Scientist: Which surface of the target, an HTH HARE-type domain-containing protein from Acidimicrobiales, does this antibody Fv cover?

Target: MEPMPIRGLLLRRAVLGVLLRERGSMTVAEVVSELHARGVTTSAATHKPPNAVVADLLGYQVRIGRVVRIRRGVYSAMPAAFSRTTKWRCLHWQDGLPTSHEF

Starting design: VH: QVHLVQSGSELKKPGASVKVSCKASGYGFTVKFIKWVRQAPGQGLEWMGWINPEAGIPAYAQGFTGRFVFSLDTSVDTAFLEISSLKTEDTGIYYCATSLAYTDPDLIDYNFILAVWGRGTLVTVSS VL: QSVLTQPPSASGTPGQSVNISCSGSSSNIGVFGVYWYQQLPGTAPKLLIYRNDERPSGVPDRFSGSKSDTSASLAISGLRSEDEADYYCATVDLKILALLFGGGTKLTVL

Folding the sequences together gives this model.
């Protein structure tokens, strides 16, 4: 079964949601692996591998304080930087996925 | 060299509000994460949290999620700490601090280093 | 509960060496670099050491830091009367993603 490509706000929520569920930290590869385990991946439209797309996304989240870089390539969510509503939306990111017959 | 200039001492009664300012200068007019630290009289340092200047997103330490508000006015490179419903236990010196120039945003020091400090603002809450 | 433990006081005479300890845990000092801050009487704190043993520009090399497992130490050699201050260790704690400060050590130079 091919993973569904996601992008934009849904991809952001998925990445942040994966980090928010993790009680420790994750590498970029671990985030990508978790996305794949959930049946999703990054869009091929950028011609970047999933690791590069996720790394770029996480870099911005570090700049705005929602994600902290523990060390090179290792990230953790900063829950204190999320409103209750935003945290809920990220934790429930799978609710925004189309059903399998929605294409 | 970055300099942080804080507003002057405040004397308040319980129930009032206070707004402490922290103006950054000498940093090319781009404010990095501004961190806030409290020191009660005769006590140690206490982490309060930060505000991100690019997106205005605050992160508050546990115990500071209620009456404490971090904000920014980027037009004047100034961060603010507002404390509402003041209590006598809010008495203390409130410091702002920020990272070194050229601190790598991919290192945890970007978020937590207190490399440059303001001189502090004494807030006294007394009946 | 996440805490960094420092002795409340330390003392020495001019010219001596002193060490100030900082005891933490596997979720803080065991993971992250340690900062040391000096607070001279009546002044704001000043960054003395970061990443366990790095000195900012302007900090004399008689100040040095080290870390082993879940503990850190600040060493001051050639002690001078102007070193009389409060010293705080600090580090990030992975469980709460916040900065922890030690309780501080008052150094007296006799």
């Amino acid at each position: 079964m091919e993973p569904m490509p996601i992008r934009g706000l849904l991809l952001r929520r998925a990445v942040l949601g994966v980090l928010l569920r993790e009680r420790g930290s994750m590498t970029v590869a671990e985030v990508v692996s978790e996305l794949h385990a959930r049946g999703v991946t990054t869009s091929a439209a950028t011609h970047k591998p999933p690791n590069a797309v996720v790394a770029d996304l996480l870099g911005y989240q570090v700049r705005i304080g929602r994600v902290v870089r523990i060390r090179r390539g290792v990230y953790s969510a900063m829950p204190a930087a999320f409103s209750r509503t935003t945290k809920w939306r990220c934790l429930h990111w799978q609710d925004g996925l189309p059903t399998s017959h929605e294409f | 060299q970055v300099h942080l200039v804080q507003s002057g001492s405040e004397l308040k009664k319980p129930g009032a509000s206070v707004k402490v300012s922290c103006k950054a200068s000498g940093y090319g007019f781009t404010v990095k994460f501004i961190k806030w630290v409290r020191q009660a009289p005769g006590q140690g340092l206490e982490w309060m949290g930060w505000i991100n200047p690019e997106a205005g997103i605050p992160a508050y330490a546990q115990g500071f999620t209620g009456r404490f508000v971090f904000s920014l006015d980027t037009s004047v490179d100034t961060a603010f700490l507002e404390i509402s419903s003041l209590k006598t236990e809010d008495t203390g010196i409130y410091y702002c601090a920020t990272s070194l120039a050229y601190t790598d945003p991919d290192l945890i020091d970007y978020n937590f280093i207190l490399a440059v400090w303001g001189r502090g603002t004494l807030v006294t809450v007394s009946s | 509960q996440s805490v960094l433990t420092q002795p409340p006081s330390a003392s020495g005479t001019p010219g001596q060496s002193v060490n100030i300890s900082c005891s933490g845990s596997s979720s803080n000092i065991g993971v992250f670099g340690v900062y040391w801050y000096q607070q001279l009487p009546g002044t704001a704190p000043k960054l003395l050491i970061y990443r366990n043993d790095e000195r900012p520009s302007g900090v004399p090399d008689r100040f040095s830091g080290s870390k082993s497992d879940t503990s850190a130490s600040l060493a001051i050699s050639g002690l001078r009367s102007e070193d009389e201050a409060d010293y705080y260790c600090a580090t990030v704690d992975l469980k709460i993603l916040a900065l922890l400060f030690g309780g501080g050590t008052k150094l007296t130079v006799l």

Colleague: It covers a helix end, a short loop, the adjoining strands and a small helix beyond them. Counting sequentially along each chain, the target offers hydrophobic Ile64, Val68, Ile70 and Met78, small Gly65, Ala80 and Ala81, and several arginines. Every structure and binding effect here comes from evaluating computer-modelled interfaces, not from measurement.

Scientist: The first candidate is light L97Y. Leu97, in CDR-L3, rests on the target's Met78. What does tyrosine do?

Colleague: It is predicted to diminish binding sharply. No reliable pose emerges, so contacts can't explain it, though a rigid ring with a hydroxyl may fit poorly where leucine sat.

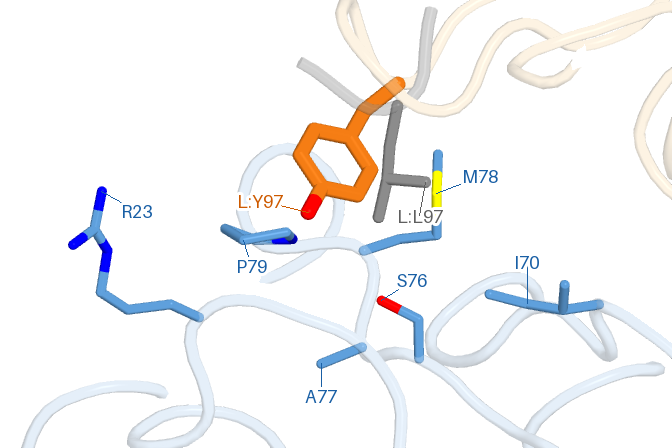
Light L97Y near the target's Ile70, Met78 and Pro79, with the old side chain gray, the new one orange and target residues blue. In every panel, a dashed line is a polar contact in that particular model; the text follows the consensus of the predictions, so the two can differ.

Scientist: And heavy L107V/light L97Y? Leu107, in CDR-H3, only grazes the target's Arg69.

Colleague: Predicted affinity falls far below the baseline, again without a trustworthy pose. The tyrosine does that alone, so we learn only that valine fails to rescue it.

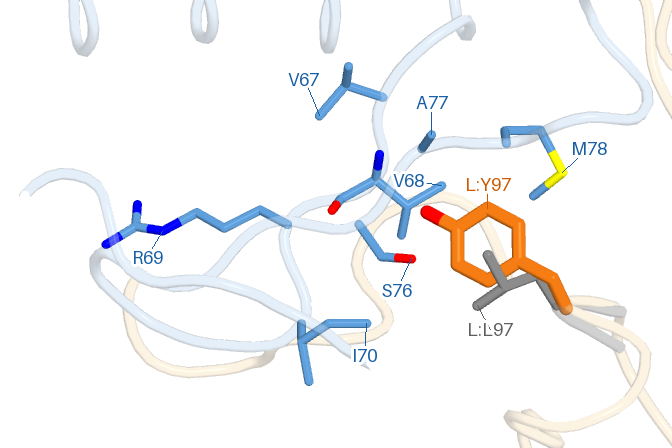
Light L97Y overlaid on the earlier design's pose, near the target's Val68, Ile70 and Met78.

Scientist: What about heavy F33W/Y110Q? Phe33, in CDR-H1, lies against the target's Arg63 and Gly65, while Tyr110, in CDR-H3, brushes Val62 and Arg63.

Colleague: Predicted affinity holds about steady, and the baseline stays. Trp33 keeps only Gly65, and Gln110 has no stable contact. Heavy Ile108 gains a backbone hydrogen bond with Arg69 as heavy Asp106 stops packing there, so gains and losses may cancel.

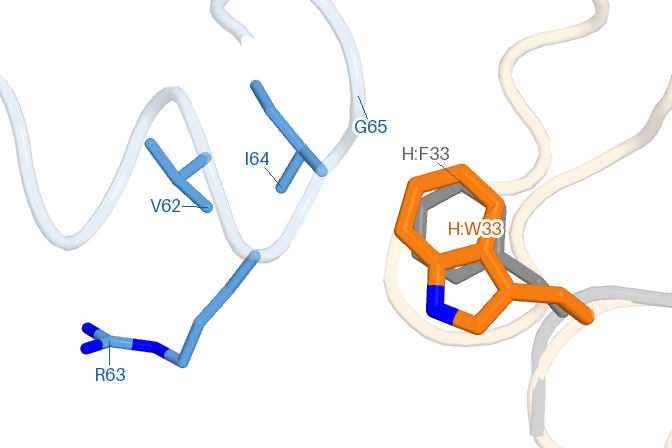
Heavy F33W beside the target's Arg63, Ile64 and Gly65.

Scientist: Next is heavy P58T/L107T. Pro58, in CDR-H2, skims the target's Ala80 and Ala81, and Leu107 skims Arg69.

Colleague: The pair is predicted to boost binding greatly and becomes the baseline. Both threonines touch the target just as faintly, so contacts don't account for it. Replacing proline might relax a loop, and threonine might tolerate solvent better than leucine, but neither mutation can be credited alone.

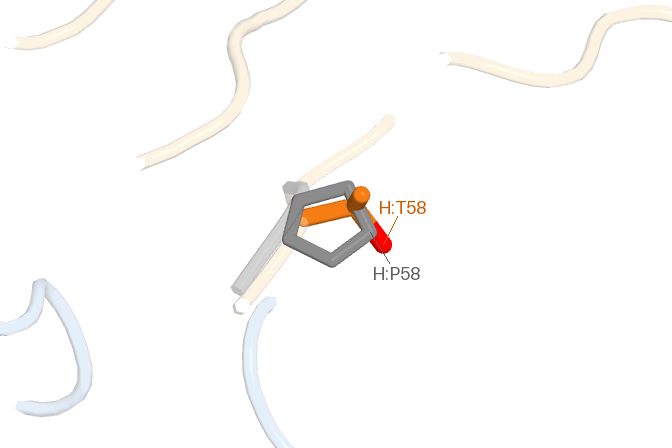
Heavy P58T, with no target residue near enough to be drawn.

Scientist: How does heavy D106Y/light L97F fare? Asp106, in CDR-H3, now forms salt bridges with the target's Arg69 and Arg72, and Leu97 sits on Met78.

Colleague: Predicted affinity falls. Tyr106 meets the target's Gly59 and hydrogen-bonds to Arg69 through backbone, but both salt bridges go. Phe97 reaches Met78 and Pro79, while heavy Asn52 loses its hold on Arg63 and Ile64. The missing charge, the bulkier ring at light 97, or both could be responsible.

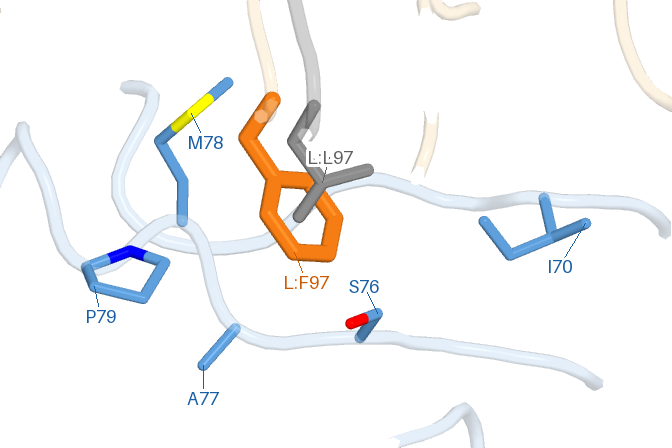
Light L97F near the target's Ile70, Met78 and Pro79.

Scientist: Heavy A55S adds a hydroxyl in CDR-H2, where alanine touches the target's Ile64. Does it matter?

Colleague: Predicted binding barely changes, so alanine stays. Serine still touches Ile64, although heavy Asn52 no longer does. Either small side chain seems to fit.

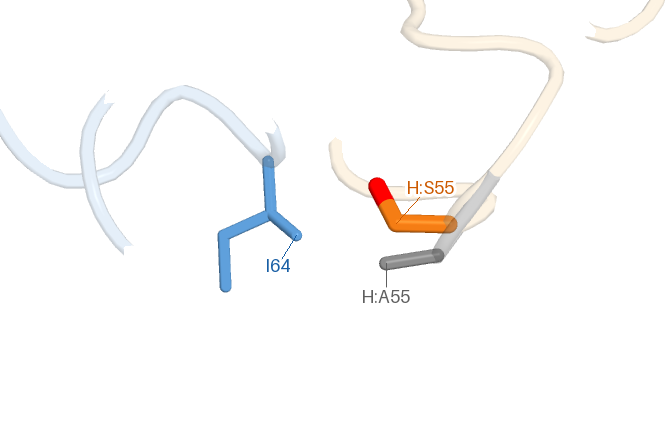
Heavy A55S next to the target's Ile64.

Scientist: And heavy P53V? That CDR-H2 proline makes no consistent contact with the target.

Colleague: Predicted affinity rises, and Val53 joins the two threonines in the baseline. Valine makes no consistent contact either, but heavy Asn111 now settles on the target's Val68. The benefit is presumably indirect, perhaps through how the loops sit.

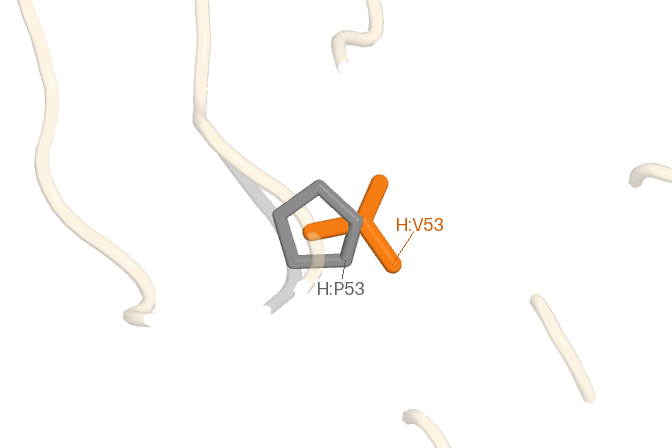
Heavy P53V, with no target residue within drawing range.

Scientist: Light F32I replaces the CDR-L1 ring that leans on the target's Ile70. What follows?

Colleague: Predicted affinity is essentially unchanged, and phenylalanine remains. Ile32 only grazes Ile70, and light Leu94 loses its packing there too. Apparently this patch tolerates a looser hydrophobic cover.

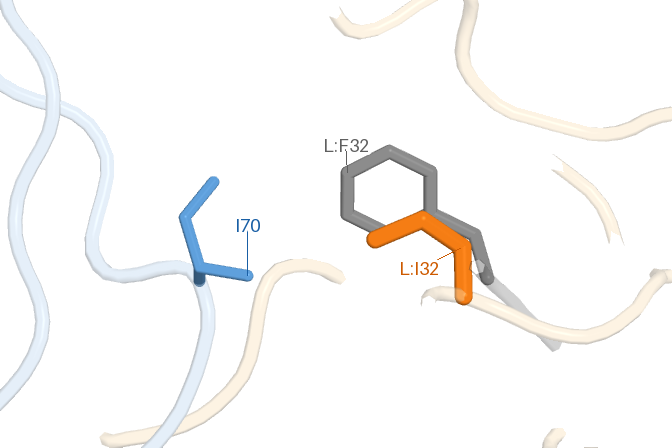
Light F32I beside the target's Ile70.

Scientist: What of heavy I108Y, in CDR-H3, where isoleucine rests on the target's Val68?

Colleague: The prediction is level with the baseline, which stands. Tyr108 trades that packing for a backbone-to-backbone hydrogen bond with Arg69. Heavy Asn111 and light Leu97 also leave Val68, but heavy Phe112 moves onto it and Met78, which may compensate.

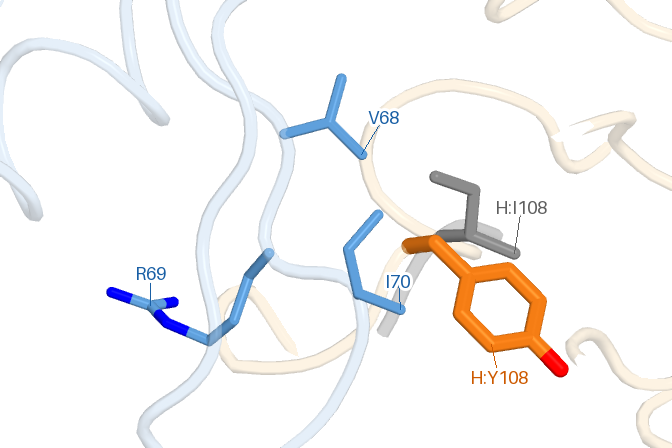
Heavy I108Y near the target's Val68, Arg69 and Ile70.

Scientist: Now heavy F33V/light L97E. In this baseline, Phe33 covers the target's Gly65, and Leu97 touches both Val68 and Met78.

Colleague: Predicted affinity falls steeply. Val33 has no steady contact, and Glu97 shifts to Pro79 and a hydrogen bond with the Ala80 backbone. Heavy Trp50 also loses Met78. A carboxylate probably suits that greasy patch poorly, and valine may be too short to reach Gly65, but their shares can't be separated.

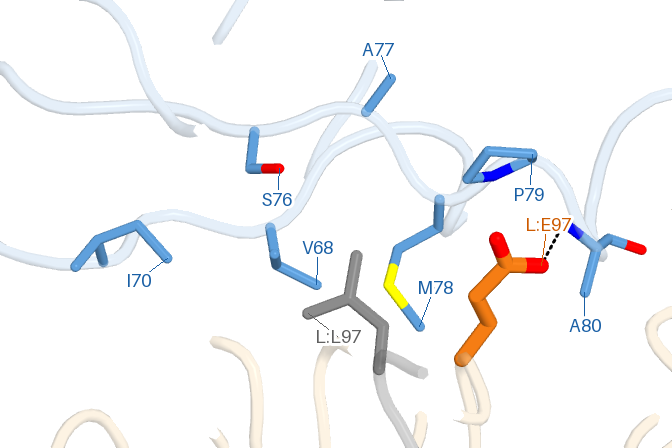
Light L97E near the target's Val68, Met78, Pro79 and Ala80.

Scientist: Light L94V shortens a CDR-L3 leucine that contacts the target's Ile70. Any effect?

Colleague: There is no clear shift in predicted binding, so leucine is kept. Valine hardly reaches Ile70, and heavy Asn111 slips off Val68. Neither contact seems essential here.

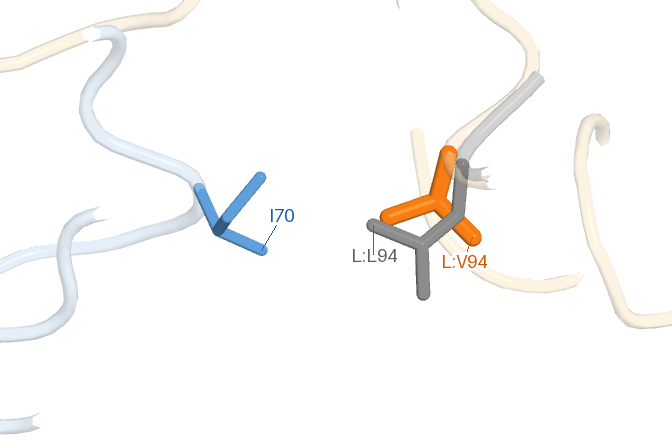
Light L94V beside the target's Ile70.

Scientist: And heavy F33L/light L94F, with Phe33 starting on the target's Gly65 and Leu94 on Ile70?

Colleague: That combination is predicted to diminish binding. Phe94 keeps Ile70 and adds the target's Gly24 and Ser25, but Leu33 makes no lasting contact and heavy Tyr110 leaves Val62. Glycine exposes backbone that a flat ring can lie against, so losing the ring at heavy 33 is a plausible cause, though Phe94 may contribute.

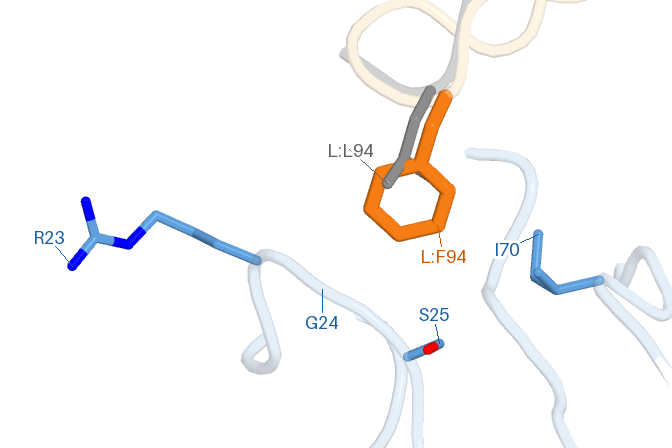
Light L94F near the target's Gly24, Ser25 and Ile70.

Scientist: Heavy D106N/I108Q puts amides in place of the aspartate paired with the target's Arg69 and Arg72 and the isoleucine on Val68. What happens?

Colleague: Predicted affinity falls below the baseline. Asn106 packs against Arg69 and hydrogen-bonds to it, while Gln108 touches Ile70 and bonds to its backbone. Heavy Tyr110 loses its hydrogen bond to the Arg63 backbone. Neutral hydrogen bonds probably don't replace two salt bridges, although the glutamine could share the blame.

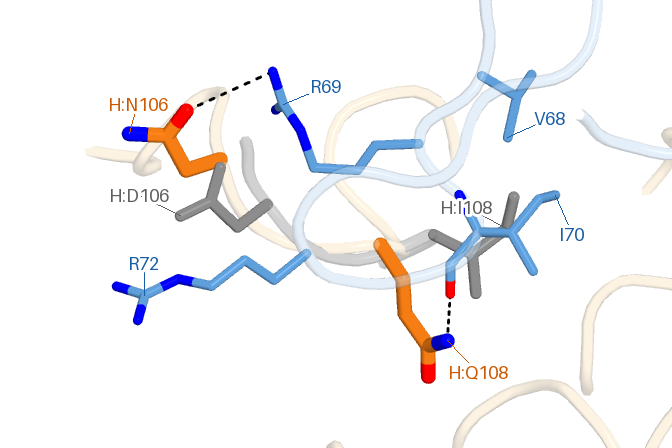
Heavy D106N/I108Q near the target's Val68, Arg69, Ile70 and Arg72.

Scientist: How about heavy N111K/light F32I? Asn111, in CDR-H3, lies on the target's Val68, and Phe32 on Ile70.

Colleague: Together they are predicted to diminish binding. Lys111 touches Gly65 and Val68 and hydrogen-bonds to the Val62 backbone, while Ile32 again just brushes Ile70. Heavy Asp106 loses both salt bridges. Since F32I alone is roughly neutral, lysine is the likelier cause, perhaps by displacing the loop or bringing positive charge to an arginine-rich surface.

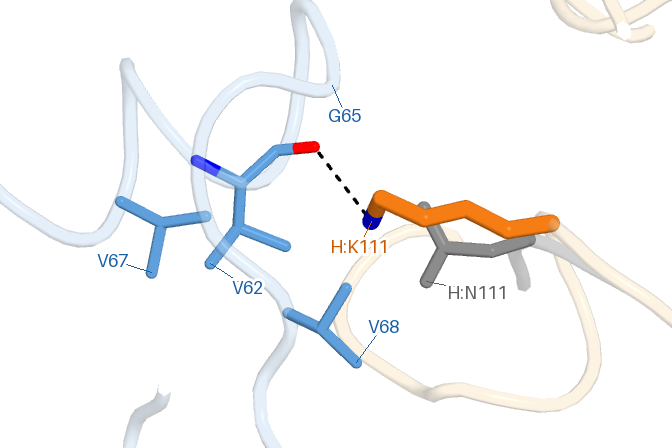
Heavy N111K near the target's Val62, Gly65 and Val68.

Scientist: And light F32Y, adding a hydroxyl to the ring on the target's Ile70?

Colleague: Predicted affinity falls. Tyr32 still packs on Ile70, while light Leu94 stops doing so. That same loss does no evident harm with F32I, so the contacts don't explain the drop. The hydroxyl may be poorly accommodated in these nonpolar surroundings.

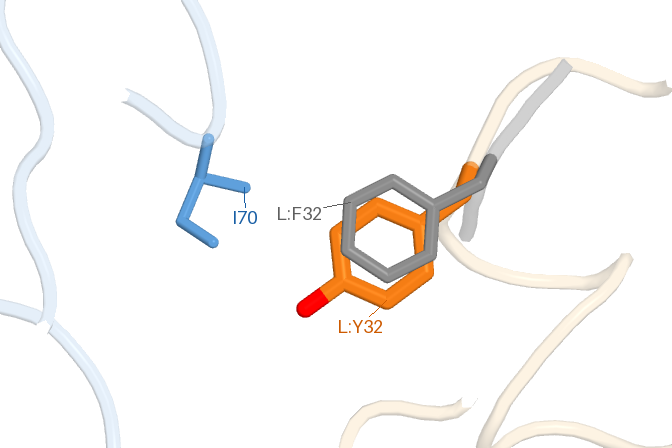
Light F32Y beside the target's Ile70.

Scientist: Which design comes out best overall?

Colleague: The one carrying heavy P53V/P58T/L107T. Its predicted affinity is far above the starting design's, and its interface is modelled with confidence.

Final design: VH: QVHLVQSGSELKKPGASVKVSCKASGYGFTVKFIKWVRQAPGQGLEWMGWINVEAGITAYAQGFTGRFVFSLDTSVDTAFLEISSLKTEDTGIYYCATSLAYTDPDTIDYNFILAVWGRGTLVTVSS VL: QSVLTQPPSASGTPGQSVNISCSGSSSNIGVFGVYWYQQLPGTAPKLLIYRNDERPSGVPDRFSGSKSDTSASLAISGLRSEDEADYYCATVDLKILALLFGGGTKLTVL

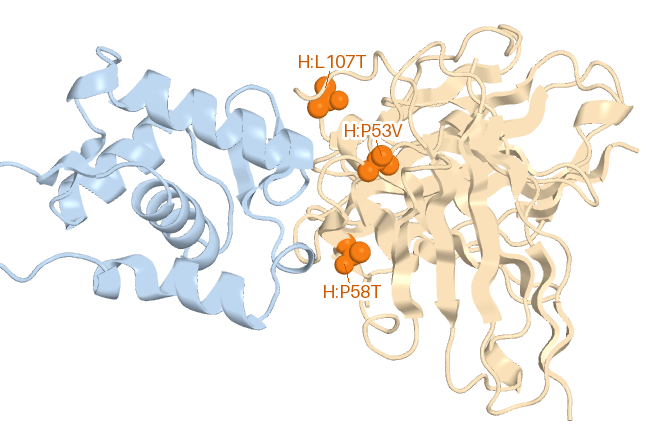
The whole final complex, with the target pale blue, the binder pale orange and the side chains that differ from the start as orange spheres.

Scientist: So what does this target want from a binder?

Colleague: The predictions favor a hydrophobic center flanked by acidic partners for its arginines. Heavy Phe33 and Trp50 lay rings over Gly65, and Trp50 and light Leu97 cover Met78. Heavy Asp106 pairs with Arg69 and Arg72, heavy Glu54 pairs with Arg63, and heavy Asn52 and Tyr110 hydrogen-bond to the Arg63 backbone. Heavy Ile57 and Ala59 give nonpolar cover from Ile64 to Ala80 and Ala81.

There is some latitude elsewhere: alanine or serine at heavy 55, isoleucine or tyrosine at heavy 108, phenylalanine or isoleucine at light 32, and leucine or valine at light 94. The predicted gains come from positions with little or no target contact, namely valine at heavy 53 and the threonine pair at heavy 58 and 107.

The predictions argue most directly against tyrosine at light 97 or light 32. With less certainty, because these mutations come in pairs, they also disfavor phenylalanine or glutamate at light 97, losing the ring at heavy 33, neutralizing heavy Asp106, and lysine at heavy 111.